Student: The target is the Pyrroline-5-carboxylate reductase catalytic N-terminal domain-containing protein.

Target sequence: MLGFIGGTGPEGRGLALRFALAGEEIVIGSRSVERGEEAAQKVLERAPGYPVSGSTNEDAAQRSDVLFITVPYTGQRDTLTALRDSLKGKLVVNVVAPLEFVDGSAVAVVVEEGSAAQQCQLLLPESQVVAAFQNLSARDLLRTSQSVDGDVVVCSDHAEAKATVMSMAERIPGVRGVDGGGLANARYVEDMTTLLLNINQIYKAHAMFRITGVEALKAVSEG

Starting binder: MREVLSPDVQAELYVQYYAAGEGQEDQVTELAVKKLAEAGVTLDPEDLDIDAFMEEVWDVMDAQ

Co-folded model of the target and the binder:
């Protein structure tokens, strides 16, 4: 079961939708059961009959093997502190990009711990934290008639957890998982997300990035 | 209703909607209502379904 902590926004619903379509059982967590259930119903409108439910964040954390952190950065510290015990021993996927809007444009927020992902691992010392999916377009995730066109750069200090999340990313049609190294590299992906929001605002687009040349290296190593 | 908003304003709302997480939808709703009022459309924030409104904005941006 995959749980989405604070998963009621477009990104959380989009990821939940894509993983439900890939065959996963989904629980969307929120501060209340009612808000979680409302978000689950929005996902079910796009995927009727799939195993998507809503709950509290605490219940989602307890019931799930893999937890996606999809809260706004400003709520991350308090949310993770409250859930620390329920997340013990679990794979935690951090989807948080620390940003704010200044005069209508996205601006990256400096995180004392280095990145939102590093803050997550520090708050959850007994969890396996993997940073991924910050850069995926929620719009593309929610439009299931189309593949998602972009790379997911996966950063973690937990090698097996990183490999699991890379495999999960490739279950979204059109997505490739790219090994981004250690968790300290997540800051670059978080900042690239802020840059993509600015590019999308300028070009009125839903652009994402791709790492060119990696497919050539992958093809040679499989040879 | 969205057609009274300039393409630049629509893109600003679109990007902020994408970046919105749990509990931030109200901020995007308030911004949308403010921009509509500046364009001459008065709407109570409680009457705007921000998710449905932004789906229509998404379609316009794709049709460019």
């Amino acid at each position: 079961m995959l749980g989405f902590i604070g998963g009621t926004g477009p990104e959380g619903r989009g990821l939940a939708l894509r993983f439900a379509l890939a065959g996963e059982e989904i629980v969307i967590g929120s501060r209340s059961v009612e808000r979680g259930e409302e978000a689950a119903q929005k996902v079910l409108e796009r995927a009727p009959g799939y195993p998507v439910s809503g709950s509290t964040n605490e219940d989602a954390a307890q019931r799930s093997d893999v937890l996606f952190i999809t809260v706004p950065y400003t709520g991350q510290r308090d949310t993770l502190t409250a859930l620390r015990d329920s997340l013990k021993g679990k794979l935690v996927v951090n989807v948080v990009a620390p940003l704010e809007f200044v005069d209508g444009s996205a601006v990256a927020v400096v995180v004392e711990e280095g990145s939102a992902a590093q803050q997550c691992q520090l708050l959850l010392p007994e969890s396996q934290v993997v940073a991924a999916f910050q850069n995926l377009s929620a719009r593309d995730l929610l439009r299931t008639s189309q593949s998602v066109d972009g790379d997911v750069v996966v950063c973690s200090d937990h090698a097996e957890a990183k490999a699991t999340v890379m495999s999960m990313a490739e279950r979204i049609p059109g997505v490739r998982g790219v090994d981004g190294g250690g968790l300290a590299n997540a800051r670059y992906v978080e900042d690239m997300t802020t840059l993509l929001l600015n590019i999308n605002q300028i070009y009125k687009a839903h652009a994402m990035f791709r790492i060119t040349g990696v497919e050539a290296l992958k093809a040679v190593s499989e040879g | 209703m969205r057609e009274v908003l300039s393409p630049d304003v629509q893109a600003e709302l679109y990007v902020q909607y994408y970046a919105a997480g749990e509990g931030q939808e109200d901020q995007v709703t308030e911004l949308a209502v403010k921009k509509l009022a500046e364009a001459g459309v008065t709407l109570d924030p409680e009457d705007l379904d921000i998710d449905a409104f932004m789906e229509e904005v998404w379609d316009v941006m794709d049709a460019q």

Tutor: All the structures and effects we discuss come from computation, and none from experiment.

Student: What do the binder mutations E12N and D62L do in the first round?

Tutor: Computed binding stays about level, so the starting design remains the parent, the best design so far. On helix 1, N12 replaces packing against target G104 with hydrogen bonds to that residue's backbone and to target Q201. On helix 3, L62 gives up a salt bridge to target R139. The gain and loss may cancel.

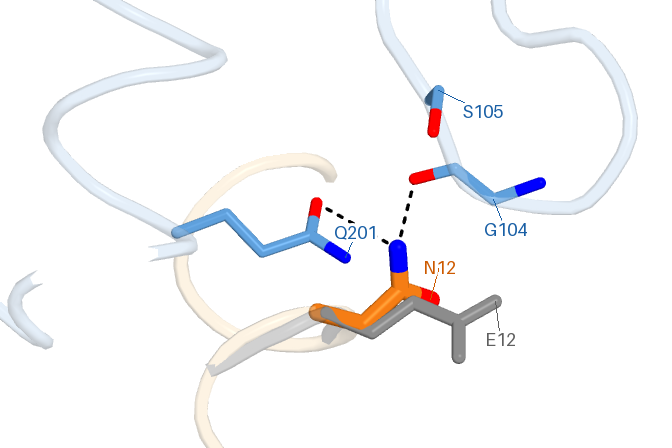
E12N near target G104 and Q201, with the old side chain gray, the new one orange and target residues blue. In every panel, a dashed line is a polar contact in that particular model; only those that persist from model to model count as bonds in the text.

Student: What about Y18S, on helix 1?

Tutor: Predicted binding is stronger, and this becomes the parent. The tyrosine rests against target A138 and R139, whereas serine only grazes target L197. Meanwhile, binder Y14 gains contacts with target S137 and H206, and binder E55 forms a salt bridge with target R143. Removing the bulky ring may let its neighbors settle in.

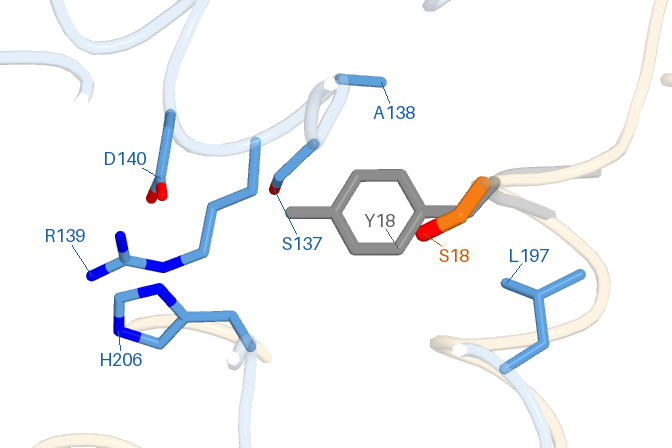
Y18S with target A138, R139 and L197.

Student: How does D8N, on the same helix, compare?

Tutor: It is predicted to be harmless but no improvement, so the parent stays. The salt bridge to target K204 becomes a hydrogen bond, suggesting that a neutral polar partner is enough for this lysine.

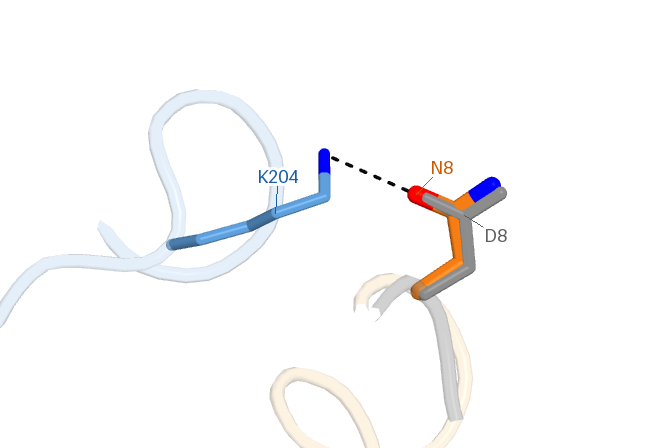
D8N beside target K204.

Student: And E25D on helix 2 together with D51P on helix 3?

Tutor: Computed binding goes down, and the pair is dropped. Position 25 makes little contact either way, but P51 loses the salt bridges to target R13 and K42. Proline can also disturb a helix, making it the likelier cause, though this round doesn't separate the two.

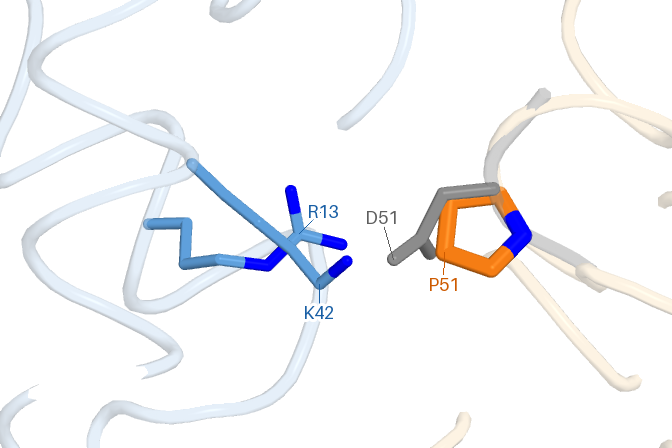
D51P with target R13 and K42.

Student: What happens with D8L and D59L?

Tutor: Together they are expected to hurt, so neither is kept. Binder D8 pairs with target K204, and D59 on helix 3 with target R143. The leucines hardly reach those residues and offer their charges no partner, which probably explains the decline.

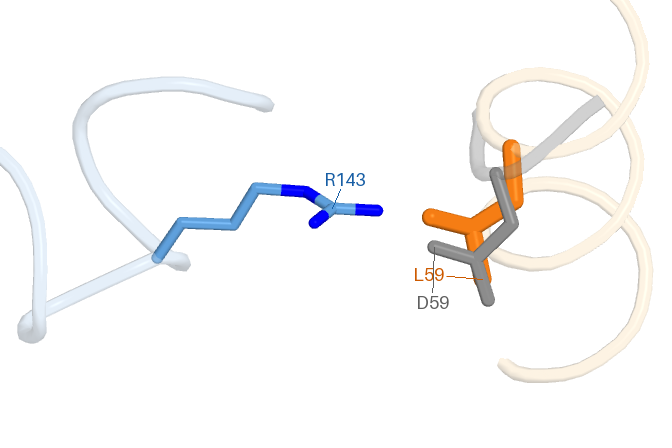
D59L beside target R143.

Student: How about E22K, in the loop after helix 1?

Tutor: Predicted binding is much weaker, and the parent keeps E22. The glutamate lies against target G6 and hydrogen-bonds to target T8 and S30, while lysine only brushes target G6 and P72. This site seems to suit a carboxylate, which accepts hydrogen bonds as lysine's charged tip cannot.

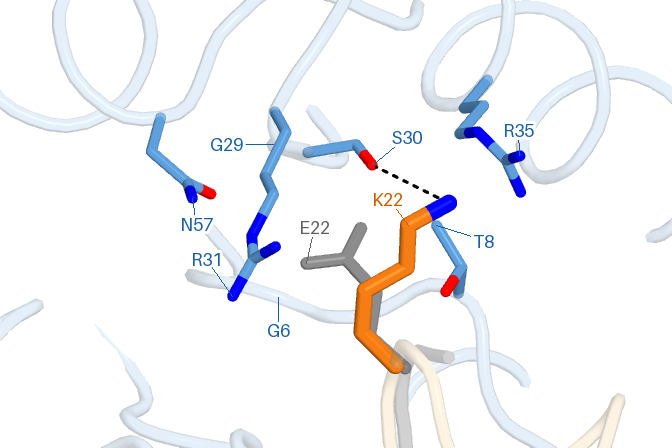
E22K among target G6, T8 and S30.

Student: What does A11L do on helix 1?

Tutor: The calculation disfavors it, so alanine stays. Both side chains touch target Q201 and K204, but with leucine, binder P7 loses touch with K204, and binder Y14 and E22 each lose a hydrogen bond. The added bulk may nudge the helix out of place.

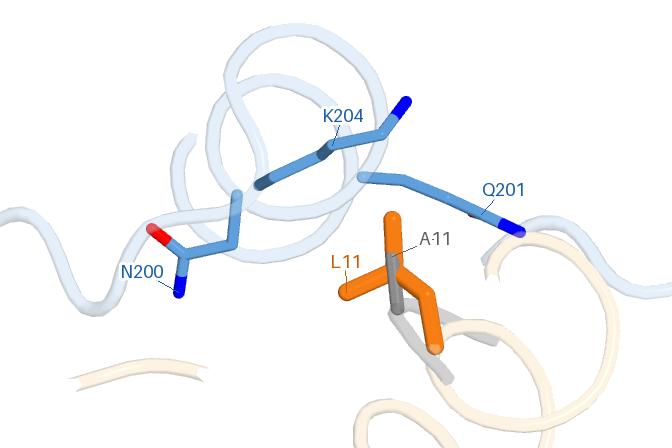
A11L with target N200, Q201 and K204.

Student: And E25R, on helix 2?

Tutor: That mutation is predicted to be harmful and is left behind. The glutamate skims target T8 and G9. Arginine adds a hydrogen bond to the T8 backbone, but brings its positive charge close to target R13 and K42. Repulsion plausibly outweighs the new bond.

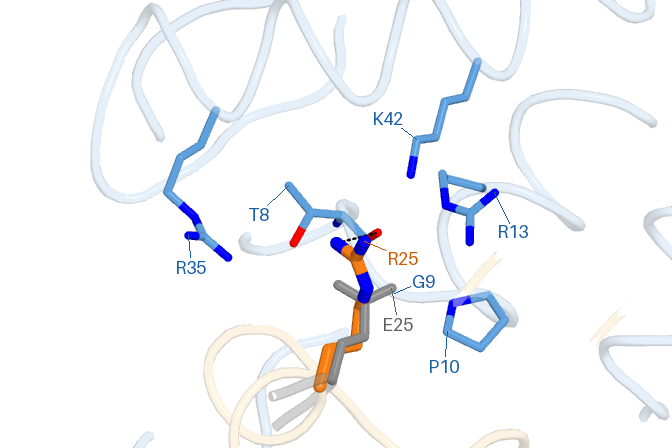
E25R near target T8, R13 and K42.

Student: What comes of D51A with D62K, both on helix 3?

Tutor: Computed binding goes down sharply, and the parent stands. There, D51 forms salt bridges with target R13 and K42, and D62 with target R139 and R143. The variant cannot be placed reliably, so its contacts are unknown. Removing one negative charge and reversing another probably spoils the match to these basic patches.

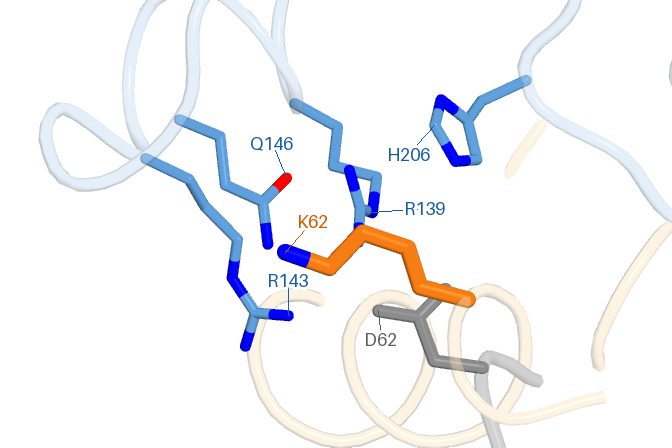
D62K laid onto the parent's pose, near target R139 and R143.

Student: How does A11E fare?

Tutor: It is strongly disfavored by the calculation and isn't kept. Glutamate still touches target K204, though without a salt bridge, and loses alanine's contact with target Q201. Binder Y14 also parts from target H206. Taken with A11L, this suggests there is little room at position 11.

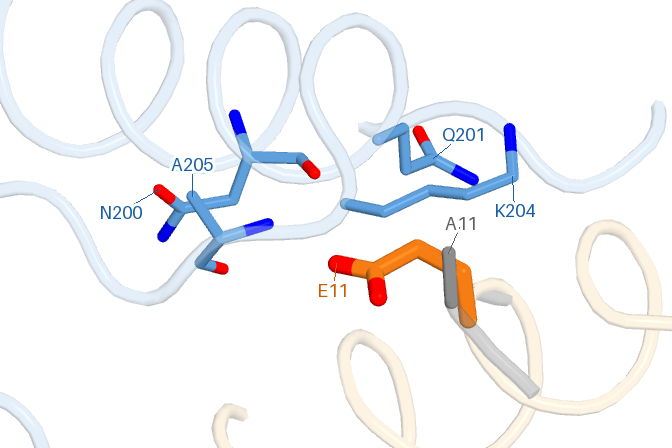
A11E with target Q201 and K204.

Student: What about E25L and D26E, neighbors on helix 2?

Tutor: Computed binding goes up, and both enter the parent. L25 packs against target P10, a nonpolar match the glutamate lacked. E26 reaches target R35 for a salt bridge, where the shorter aspartate had no lasting contact. Either mutation, or both, could be responsible.

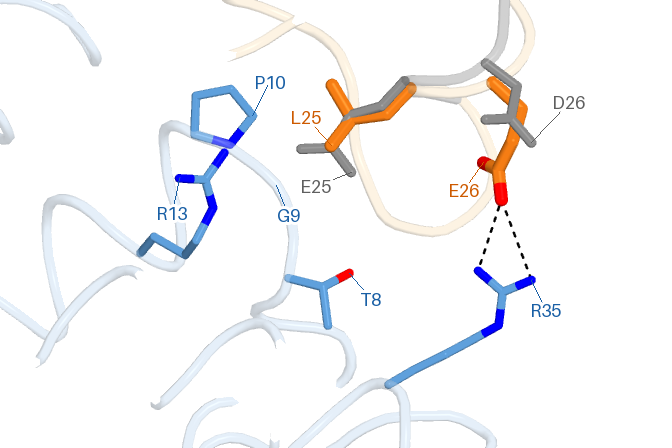
E25L and D26E with target P10 and R35.

Student: And R2A, near the binder's N terminus, with Y14S on helix 1?

Tutor: The pair is predicted to be helpful and is carried forward. Position 2 has no stable target contact before or after. Y14 only skirts target S137, R139, A205 and H206 in this parent, and serine just grazes H206. Binder M61 moves from target A205 to K204. These small changes don't clearly explain the gain.

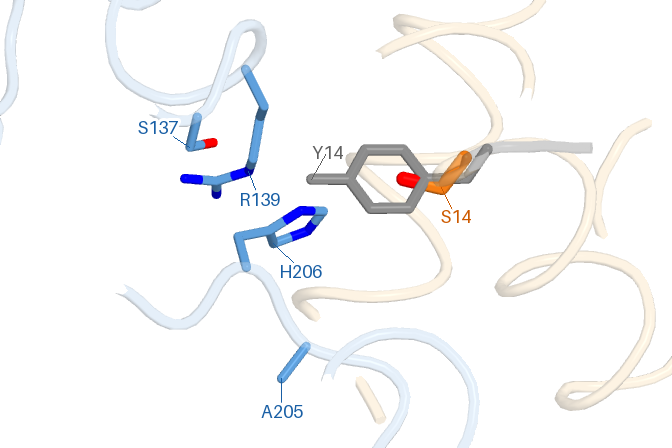
Y14S near target S137, R139, A205 and H206.

Student: What does A20W do in the loop after helix 1?

Tutor: Predicted binding is weaker, so A20 remains. Alanine sits lightly by target G9 and P10, while tryptophan leans on target F101 instead. The contacts leave the decline unexplained, though such a large ring may be awkward for the loop.

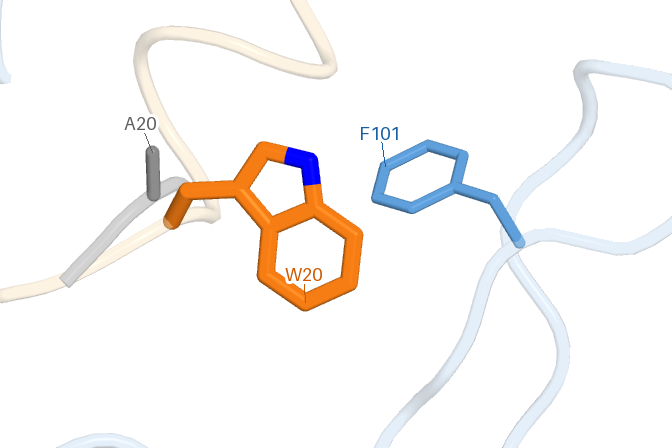
A20W beside target F101.

Student: How do A11S and Y17R do together on helix 1?

Tutor: They are expected to hurt badly, and both are discarded. The parent's A11 touches target Q201 and K204, and its Y17 rests on target P10 and hydrogen-bonds to target R13. No trustworthy arrangement emerges for the variant. An arginine near R13 could be repelled, but the serine may share the blame.

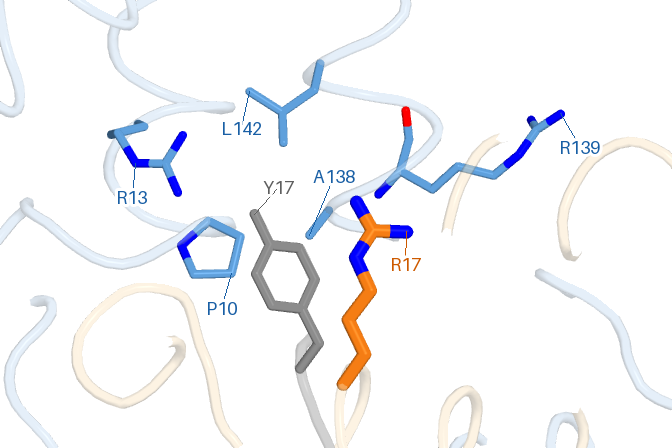
Y17R laid onto the parent's pose, near target P10 and R13.

Student: What about E22D with D51H?

Tutor: Predicted binding is essentially unchanged, and the parent is retained. D22 keeps the hydrogen bond to target S30 and adds one to target T8, consistent with a site that suits a carboxylate. H51 loses the salt bridges to target R13 and K42, but touches both and hydrogen-bonds to R13. Binder D49 now pairs with K42, perhaps compensating.

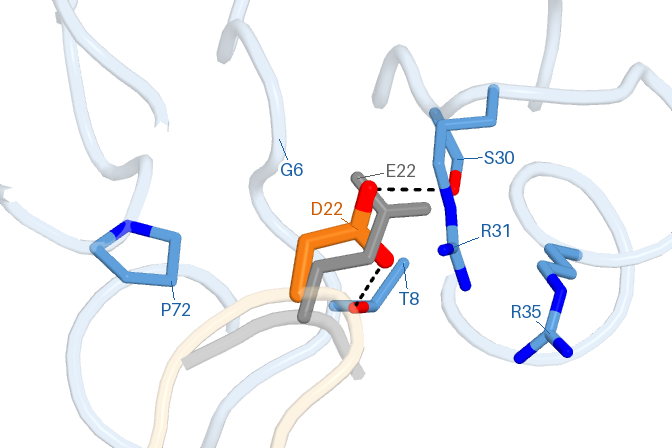
E22D among target G6, T8 and S30.

Student: And the loop mutations M1P and D47E?

Tutor: The calculation is indifferent to them, so they aren't adopted. Neither position holds a contact with the target, before or after.

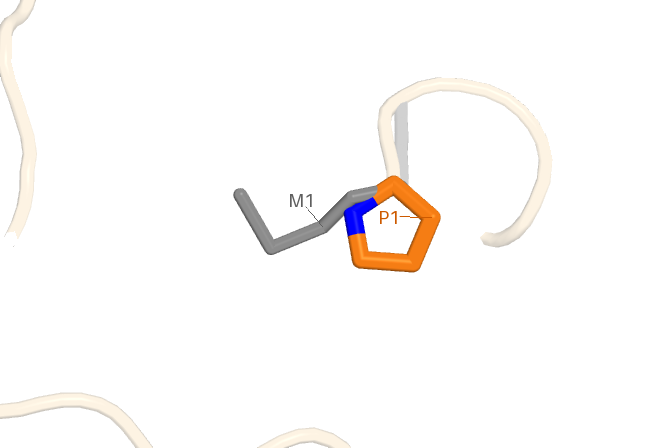
M1P, with no target residue close enough to draw.

Student: What happens with G21M in the loop and Q24V on helix 2?

Tutor: Predicted binding is far weaker, leaving the parent in place. V24 touches target P72 as glutamine does. M21 reaches target E11, T70, V71 and P72, where glycine scarcely meets P72. But the binder shifts: its Y17 loses the hydrogen bond to target R13, and its D51 and W58 lose packing against target K42 and L142, respectively. New local contacts may come at the expense of the overall fit.

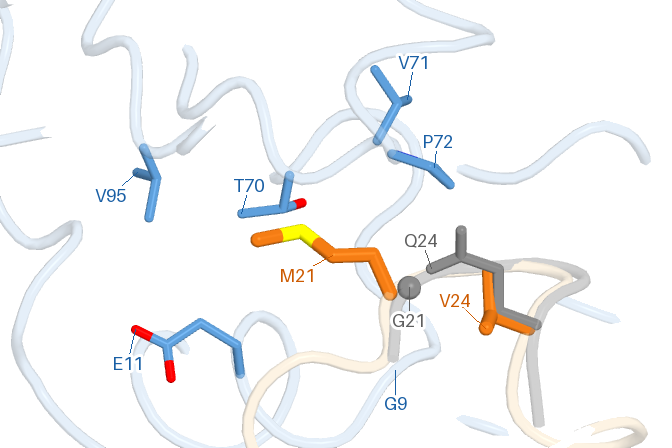
G21M and Q24V with target E11, T70, V71 and P72.

Student: How does V15Q, on helix 1, turn out?

Tutor: Computed binding goes down, so valine stays. It nestles among target F101, L197, N200 and Q201, and glutamine loses the F101 contact. Binder Y17, E55 and W58 each lose a contact too. This partly hydrophobic patch appears to prefer a compact nonpolar side chain.

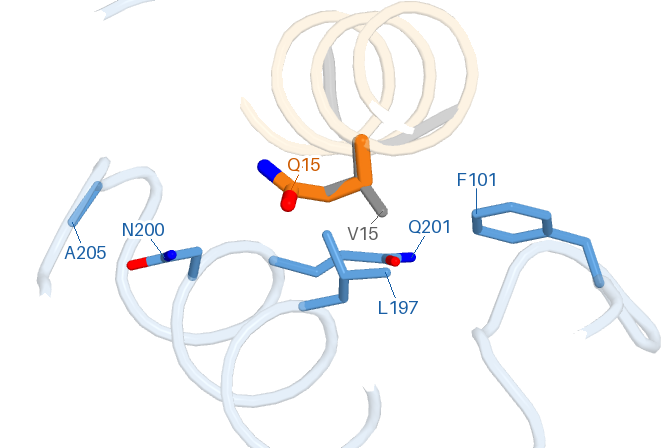
V15Q among target F101, L197, N200 and Q201.

Student: Which design comes out best overall?

Tutor: The one carrying R2A, Y14S, Y18S, E25L and D26E, whose predicted binding is far stronger than the start's, with a confidently modelled interface.

Its sequence is: MAEVLSPDVQAELSVQYSAAGEGQLEQVTELAVKKLAEAGVTLDPEDLDIDAFMEEVWDVMDAQ

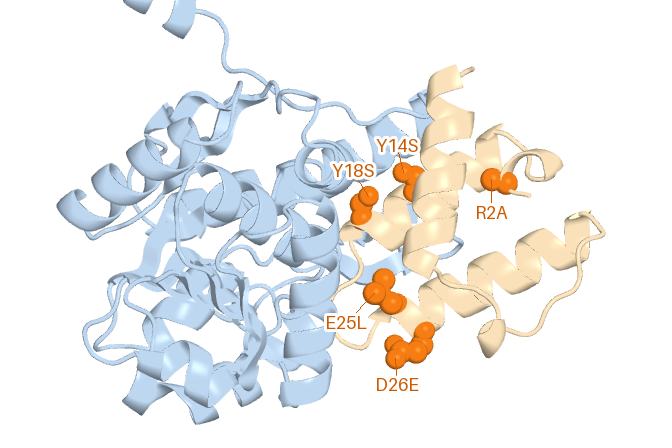
The whole final complex, with the target pale blue, the binder pale orange and side chains that differ from the start as orange spheres.

Student: So what does this target want from a binder?

Tutor: The predictions favor acidic side chains on helix 3 facing the target's basic ones: binder D51 at target R13 and K42, E55 at R46 and R143, D59 at R143, and D62 at R139 and R143. Beside them, the binder's large W58 and M61 supply packing.

On helix 1, they favor a small A11, a nonpolar V15, Q16 and A19 against target F101, Y17 by target P10 and R13, and a polar residue at 8 for target K204. Serine is preferred to tyrosine at 18, and possibly at 14. Beyond that helix, they favor a carboxylate at 22 for target S30, and L25 against target P10, in combination with E26.

They argue against positive charge at binder positions 22 and 25, bulk at 11 and 20, and glutamine at 15. Less certainly, since these mutations come in pairs, they also disfavor arginine at 17, bulk at 21, and removing salt bridges without a polar replacement.